The target is the archaeal UPF0212 protein EF808_07920.

Target sequence: MNYLVVLEVPVVLRNVGTRDDAANIAISQVGKKLKRVNLEYVKIDIGASQCPMCSGLFSSAFVVGKMGLVGVYLTMKVFNAENEKHAENIAKSSIGRALKDVPLKTYDIERLKE

Starting minibinder sequence: NREKIRRFLRILVKEAGLKNEKELLRQFKEDIKSISEHAKRAVDSLESDEEFVAFLEKIFPIFLALQ

Here is the predicted structure of the unmutated complex.
Amino acid sequence: MNYLVVLEVPVVLRNVGTRDDAANIAISQVGKKLKRVNLEYVKIDIGASQCPMCSGLFSSAFVVGKMGLVGVYLTMKVFNAENEKHAENIAKSSIGRALKDVPLKTYDIERLKE
Amino acid sequence: NREKIRRFLRILVKEAGLKNEKELLRQFKEDIKSISEHAKRAVDSLESDEEFVAFLEKIFPIFLALQ
């Protein structure tokens, strides 16, 4: 069975001045790391934070003291997994090899139609 | 919970080269308020730094796992 696995990962950046720069640099840095292990097909998006007051969404990109804090969604298509948990484990193992020592939180898993 | 967010904020103060946590929170409030009118109203409704820290804990839990 084929699955679409979305993982959320934190990216902390130095020497960024704007939210847009933080987001663009985070995408570029993650993309380079994924390319090193042949995972360039993994889709990279800026994550979203939910406002606890009104349930509205913020982009997960923040800048304080020239530090950038960016939450990133990584979408990986996993082929020939036995089940949802197996697909999750494959995605975490593969992406974890590329992004070493970074927490990976499963955001969503969807079974794909044949 | 609150301990993880406080540890993260202390690391940010050090890494960002800021004077203290109060200056970090001031800059963080201004950053979040610049996102949208909804974000500005949410932050403006918070009556203390303690309420703002609780707000931060809720909007970016993934960063708390960086320990």

All structures and binding effects described here come from computational prediction, not from measurement.

The Phe28Leu/Leu66Ala mutant should bind the target about as well as its parent, the starting design. On binder helix 2, Leu28 keeps the phenylalanine's contact with target Val64 but falls short of Leu69. On helix 4, Ala66 stays against target Pro103 and lets go of Pro10. New contacts, from binder Gln27 to target Val64 and binder Phe63 to target Phe62, may offset the trimming. The parent is retained.

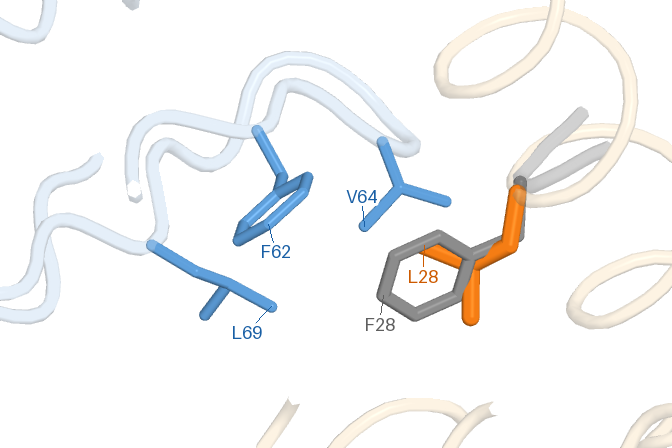
Phe28Leu, with the old side chain in gray, the new one in orange, and target Phe62, Val64 and Leu69 in blue. Dashes in these pictures mark polar contacts in a single prediction; the text goes by what most predictions agree on, which may be fewer bonds.

According to the prediction, Leu24Met with Ile35Val makes the binder much worse at holding the target. Both sit on helix 2. Leu24 rests on target Val64, which methionine only grazes. Ile35 lies against target Arg19, Phe58 and Phe62, whereas valine merely brushes Arg19. Either loosened contact could contribute, and neither substitution is kept.

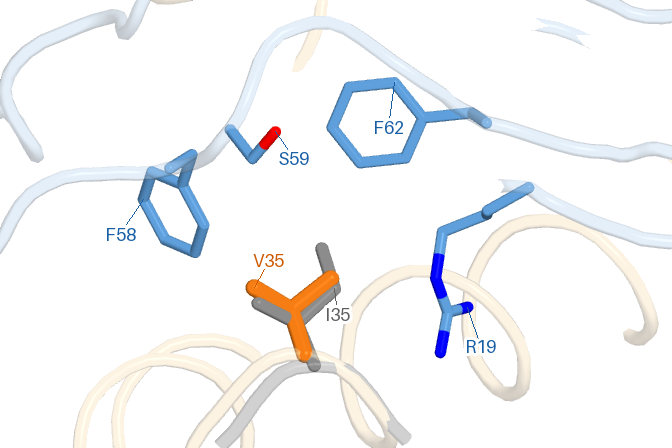
Ile35Val beside target Arg19, Phe58, Ser59 and Phe62.

Ile35Val with Ile59Tyr is flagged as probably far looser than the parent. Val35 keeps only target Phe58 this time. On helix 4, Tyr59 still meets target Pro52 but loses the isoleucine's contact with Phe62 and its backbone hydrogen bond to Ser49. The binder shifts on the target, perhaps to accommodate the larger ring, and the pair is dropped.

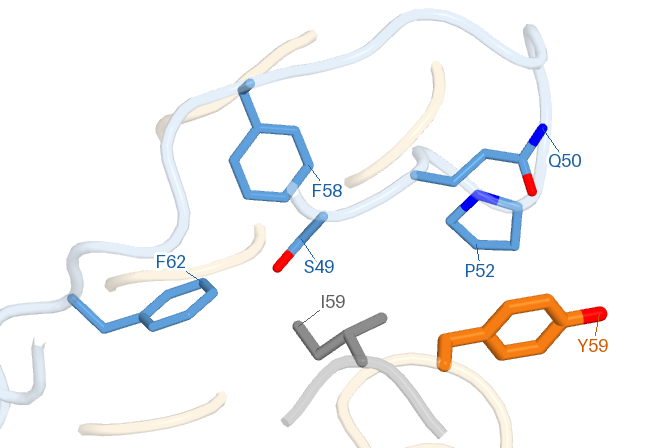
Ile59Tyr among target Ser49, Gln50, Pro52, Phe58 and Phe62.

Our model suggests that Gln27Asn with Phe55Ala severely hinders recognition of the target. Gln27, on helix 2, hydrogen bonds to the backbone of target Gly65; asparagine, one carbon shorter, loses that bond. Phe55, on helix 4, covers target Pro52 and Met53, while alanine reaches only Pro52. Lost reach at either site is a plausible cause, and the parent stands.

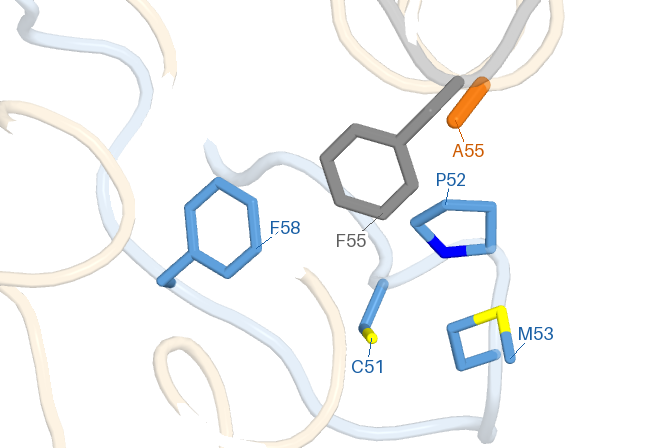
Phe55Ala near target Cys51, Pro52, Met53 and Phe58.

The Phe55Leu/Leu66Val mutant is expected to bind much less avidly than the parent. Like alanine, leucine at binder position 55 holds target Pro52 but misses Met53. Further along helix 4, Val66 leaves target Pro10 and scarcely reaches Pro103. Valine also suits helices less well than leucine, so both coverage and helix stability may suffer. Neither change is adopted.

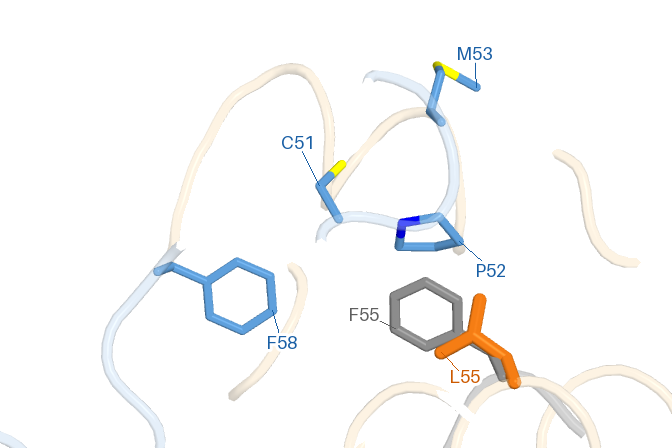
Phe55Leu with target Cys51, Pro52, Met53 and Phe58.

By the prediction, Ala16Asn with Ile35Glu leaves the binder far worse at holding the target. On helix 1, Asn16 trades alanine's contact with target Gly65 for one with Met67 and a hydrogen bond to the Lys66 backbone. Binder Glu35 keeps target Phe58 and bonds to the Ser59 backbone, but loses Arg19 and Phe62. Polar groups must shed water to enter an interface, and the new bonds may not repay that cost. The pair is discarded.

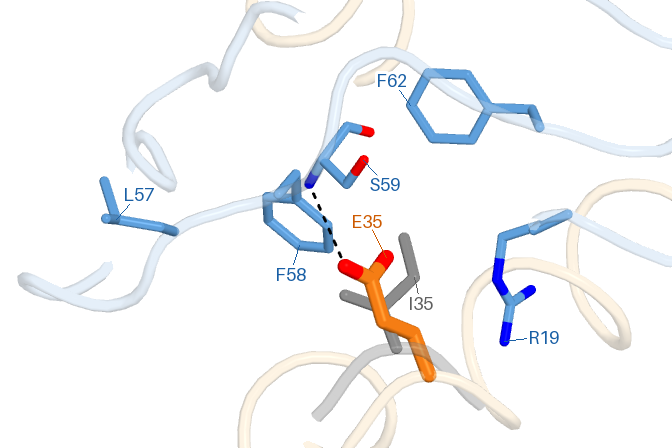
Ile35Glu amid target Arg19, Leu57, Phe58, Ser59 and Phe62.

Ile35Tyr with Phe63His is flagged as probably looser than the parent. Tyr35 preserves the isoleucine's contacts and adds hydrogen bonds to the backbone of target Ser59 and Ala61. On helix 4, however, Phe63 spans target Pro10, Leu69 and Val70, and the more polar histidine retains only Pro10. Uncovering this hydrophobic patch may outweigh any gain from the tyrosine. The parent is unchanged.

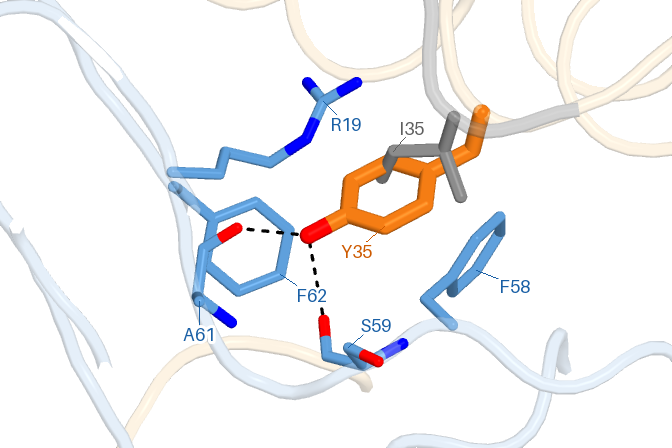
Ile35Tyr beside target Arg19, Phe58, Ser59, Ala61 and Phe62.

Our model suggests that Ile59Phe with Phe63Tyr greatly impairs recognition. Binder Phe59 lies against target Ser49, Phe58 and Phe62, but gives up Pro52 and the backbone hydrogen bond to Ser49. Binder Tyr63 stays on target Pro10 and Leu69 and bonds to the backbone of Leu69 and Val70. Both aromatic replacements of Ile59 accompany large setbacks, hinting that a ring fits poorly there, although neither is tested alone. The mutant is set aside.

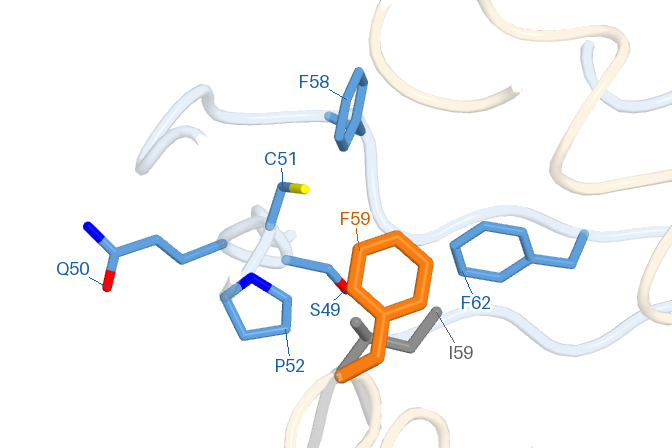
Ile59Phe among target Ser49, Pro52, Phe58 and Phe62.

The Ala39Asp/Leu66Met mutant should bind far less avidly than the parent. On helix 3, Asp39 touches target Phe58 as alanine does, but presses a negative charge against a nonpolar ring, probably at a cost. Binder Ile35 loses that same ring, while Met66 keeps target Pro10 and exchanges Pro103 for Val12. Neither substitution goes forward.

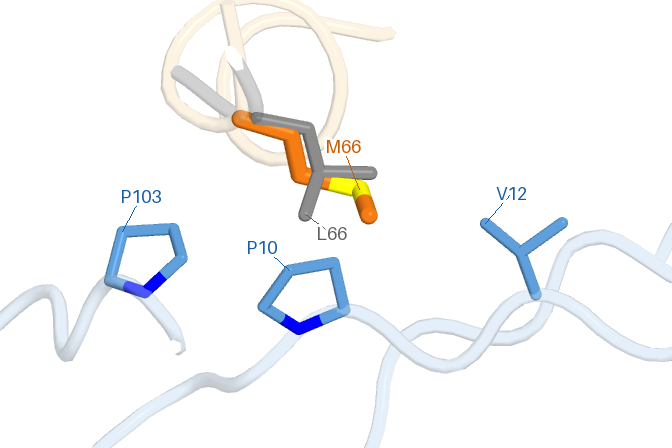
Leu66Met near target Pro10, Val12 and Pro103.

According to the prediction, Ala16Met with Ile32Asp makes the binder much worse at holding the target. In the parent, Ala16 sits close against target Gly65, and Ile32 on helix 2 meets target Phe62. The mutant cannot be placed reliably on the target, so its contacts are unknown. Crowding by methionine and a charge at a hydrophobic site are both reasonable guesses. The parent stays.

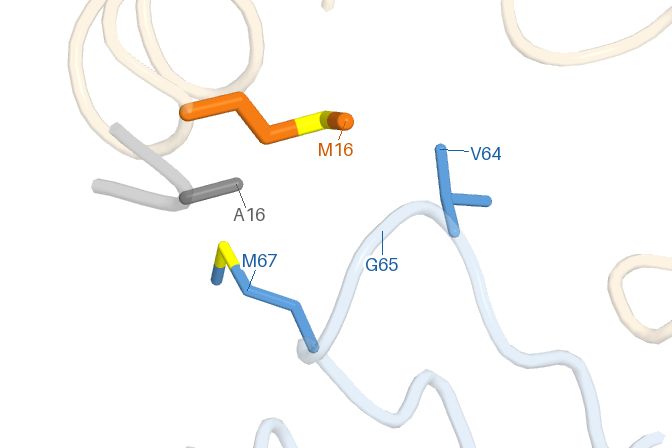
Ala16Met with target Val64, Gly65 and Met67.

His38Trp with Phe55Met is flagged as probably much looser than the parent. His38, on helix 3, originally touches target Cys54, next to the Pro52 and Met53 covered by binder Phe55. Again no dependable bound arrangement emerges, so we can only suspect a disturbed fit around this target loop. The pair is not kept.

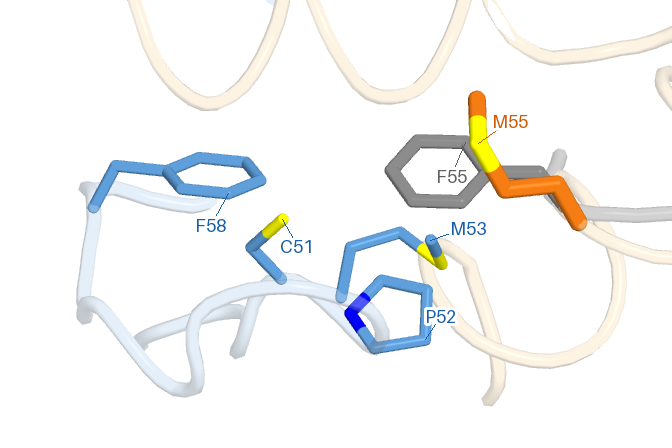
Phe55Met beside target Cys51, Pro52, Met53 and Phe58.

Our model suggests that Arg2Leu with Gln27Glu enhances recognition of the target. Position 2, in the binder's N-terminal loop, makes no lasting target contact with either side chain, and Glu27 bonds to the target Gly65 backbone just as glutamine does. Binder Leu12 gains target Met67, but it also does so in several poorer mutants. The contacts therefore do not explain the improvement, though the more negative net charge might matter. This mutant becomes the parent.

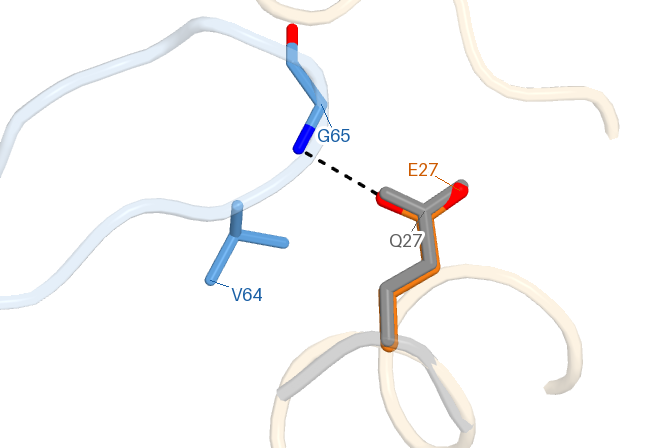
Gln27Glu next to target Val64 and Gly65.

The Ile35Ser/Pro61Glu mutant is expected to bind more avidly than its new parent. On helix 4, Pro61 hardly reaches target Lys105, whereas glutamate forms a salt bridge with it. Removing proline also restores a backbone NH, which may steady the helix. Binder Ser35 only skims target Arg19 and Phe58 and loses Phe62, and binder Ile59 loses its backbone bond to target Ser49. Glu61 offers the readier explanation, though its effect is not isolated, and a large hydrophobic residue at 35 appears dispensable here. Both substitutions are carried forward.

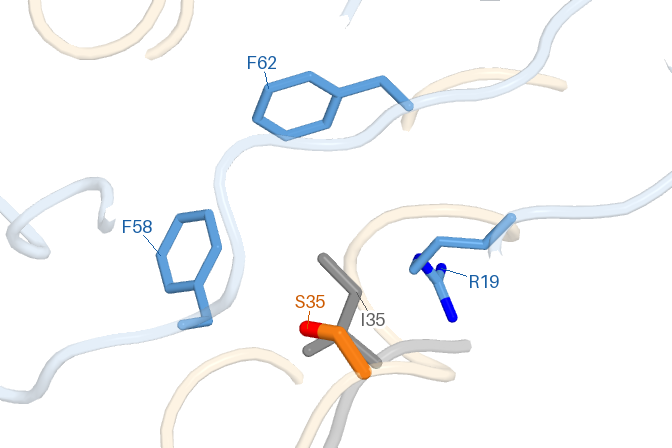
Ile35Ser near target Arg19, Phe58 and Phe62.

By the prediction, Glu15Gln with Glu27Leu makes the binder scarcely better or worse at holding the target. On helix 1, Gln15 keeps target Met67 but forfeits the salt bridge to Arg14. Binder Leu27 loses the hydrogen bond to target Gly65 and only grazes Val64. These polar links may be worth little on balance, as is common where water competes for them. The parent is retained.

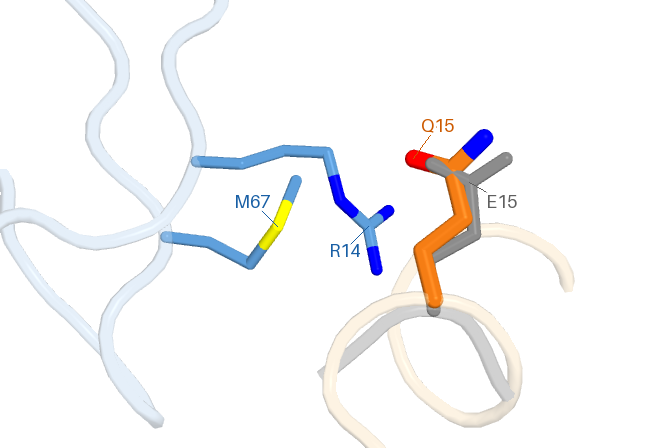
Glu15Gln with target Arg14 and Met67.

Phe28Leu with Ser36Ala is flagged as probably tighter than the parent. As before, Leu28 keeps target Val64 and releases Leu69. Position 36, in the loop after binder helix 2, just brushes target Phe58 with either side chain. The gains lie nearby: binder Ser35 and Ala39 settle onto target Phe58, and binder Ala42 onto target Met53, suggesting a better seating of this region. The earlier Phe28Leu mutant has a different partner and parent, so it cannot apportion the credit. Both substitutions join the parent.

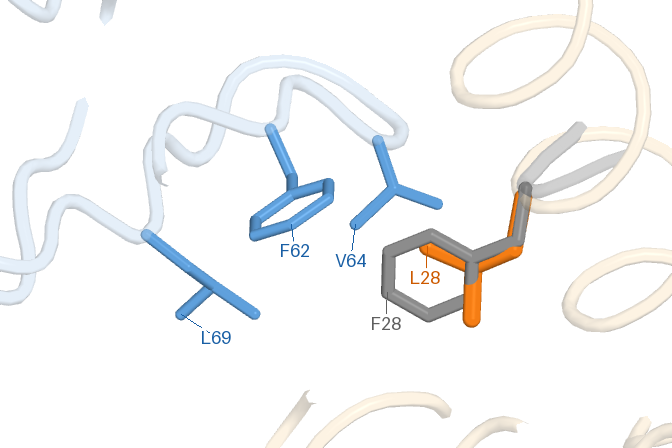
Phe28Leu beside target Phe62, Val64 and Leu69.

Our model suggests that Ser35Lys with Ala65Glu has little effect on recognition. Where serine rests only on target Phe58, lysine also reaches Phe62 and hydrogen bonds to Ser59 and Ala61. Its positive charge, however, lies near target Arg19, and repulsion may cancel the gains. On helix 4, Glu65 touches target Pro103 as alanine does. Neither is adopted.

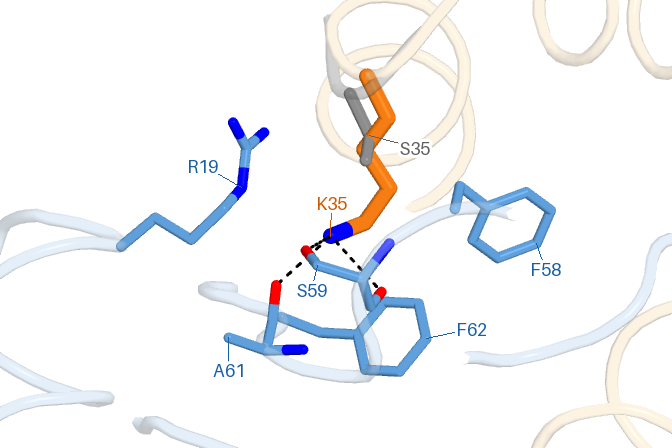
Ser35Lys amid target Arg19, Phe58, Ser59, Ala61 and Phe62.

The Glu15Asp/Phe60Asp mutant should bind much less avidly than the parent. The shorter Asp15 loses the salt bridge to target Arg14, a loss that seems tolerable in the Gln15 mutant. Suspicion thus falls on helix 4, where Phe60 covers target Phe62 and Leu69. Asp60 hydrogen bonds to target Ser49 and Ser60, but abandons Leu69 and brings a negative charge near Glu8. Binder Ile62 also slips off target Val9 and Pro10. The pair is dropped.

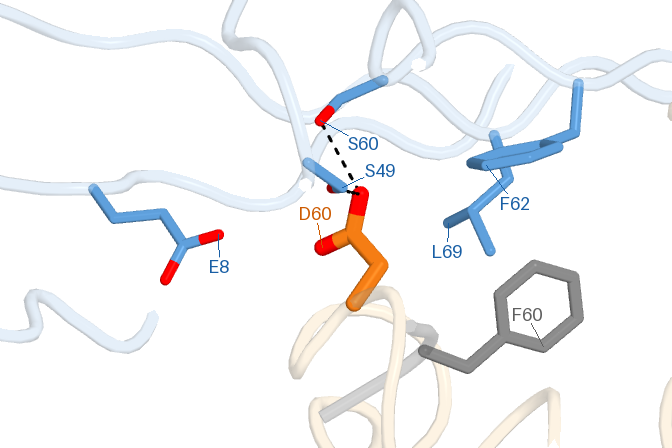
Phe60Asp among target Glu8, Ser49, Ser60, Phe62 and Leu69.

According to the prediction, Lys58Val with Ile62His makes the binder worse at holding the target. Both lie on helix 4. Val58 keeps the lysine's contact with target Pro52, while His62 retains target Glu8, Val9, Pro10 and Lys105 and adds a hydrogen bond to the Pro103 backbone. These local contacts do not explain the decline. Binder Ile32 and Ser35 do lose target Phe58, and valine's weak preference for helices might contribute. Neither substitution is kept.

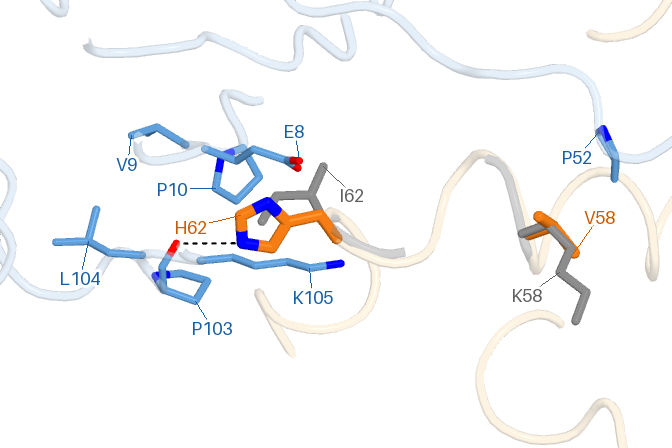
Ile62His and Lys58Val with target Glu8, Val9, Pro10, Pro52, Pro103 and Lys105.

The best design overall carries Arg2Leu, Gln27Glu, Phe28Leu, Ile35Ser, Ser36Ala and Pro61Glu. It is predicted to bind far better than the starting design, and its interface is modelled with confidence.

Final sequence: NLEKIRRFLRILVKEAGLKNEKELLRELKEDIKSSAEHAKRAVDSLESDEEFVAFLEKIFEIFLALQ

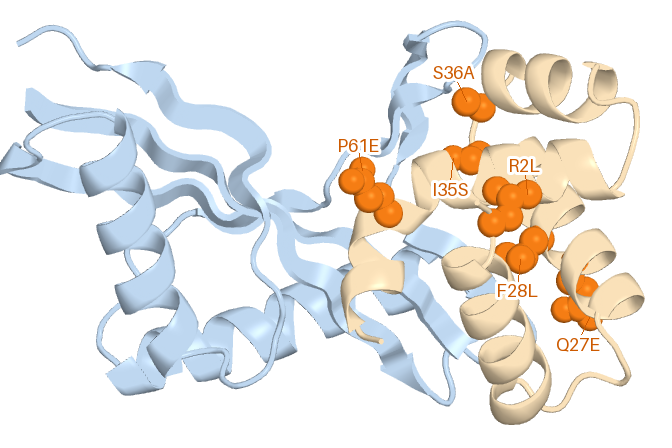
The final complex, with the target in pale blue, the binder in pale orange, and side chains that differ from the start as orange spheres.

The predictions favor a binder whose helix 4 presents a broad hydrophobic face. Phe55 covers target Pro52 and Met53, aliphatic Ile59 meets target Phe58 and Phe62, the rings of Phe60 and Phe63 lie on target Phe62 and Leu69, and Ile62 and Leu66 flank target Pro10. Beside this face, the favored design has glutamate at 61, opposite target Lys105.

On helices 2 and 3, the predictions favor leucines at 24 and 28 against target Val64, with nonpolar Ile32 and small Ala39 against target Phe58. Small residues suffice at binder positions 35 and 36. Binder Asp31 and Ser34 supply polar links to target Arg19, and on helix 1 Phe8 and Leu12 meet target Leu69, though none of these four is varied. The polar links from binder positions 15 and 27 appear more negotiable.

Since the substitutions come in pairs, the warnings are inferences. The predictions disfavor acidic residues at binder positions 32, 39 and 60, replacement of Phe55 or Phe63, and aromatic rings at 59. Extra hydrogen bonds are no assurance of better predicted binding, especially when hydrophobic contact is given up or like charges are brought together.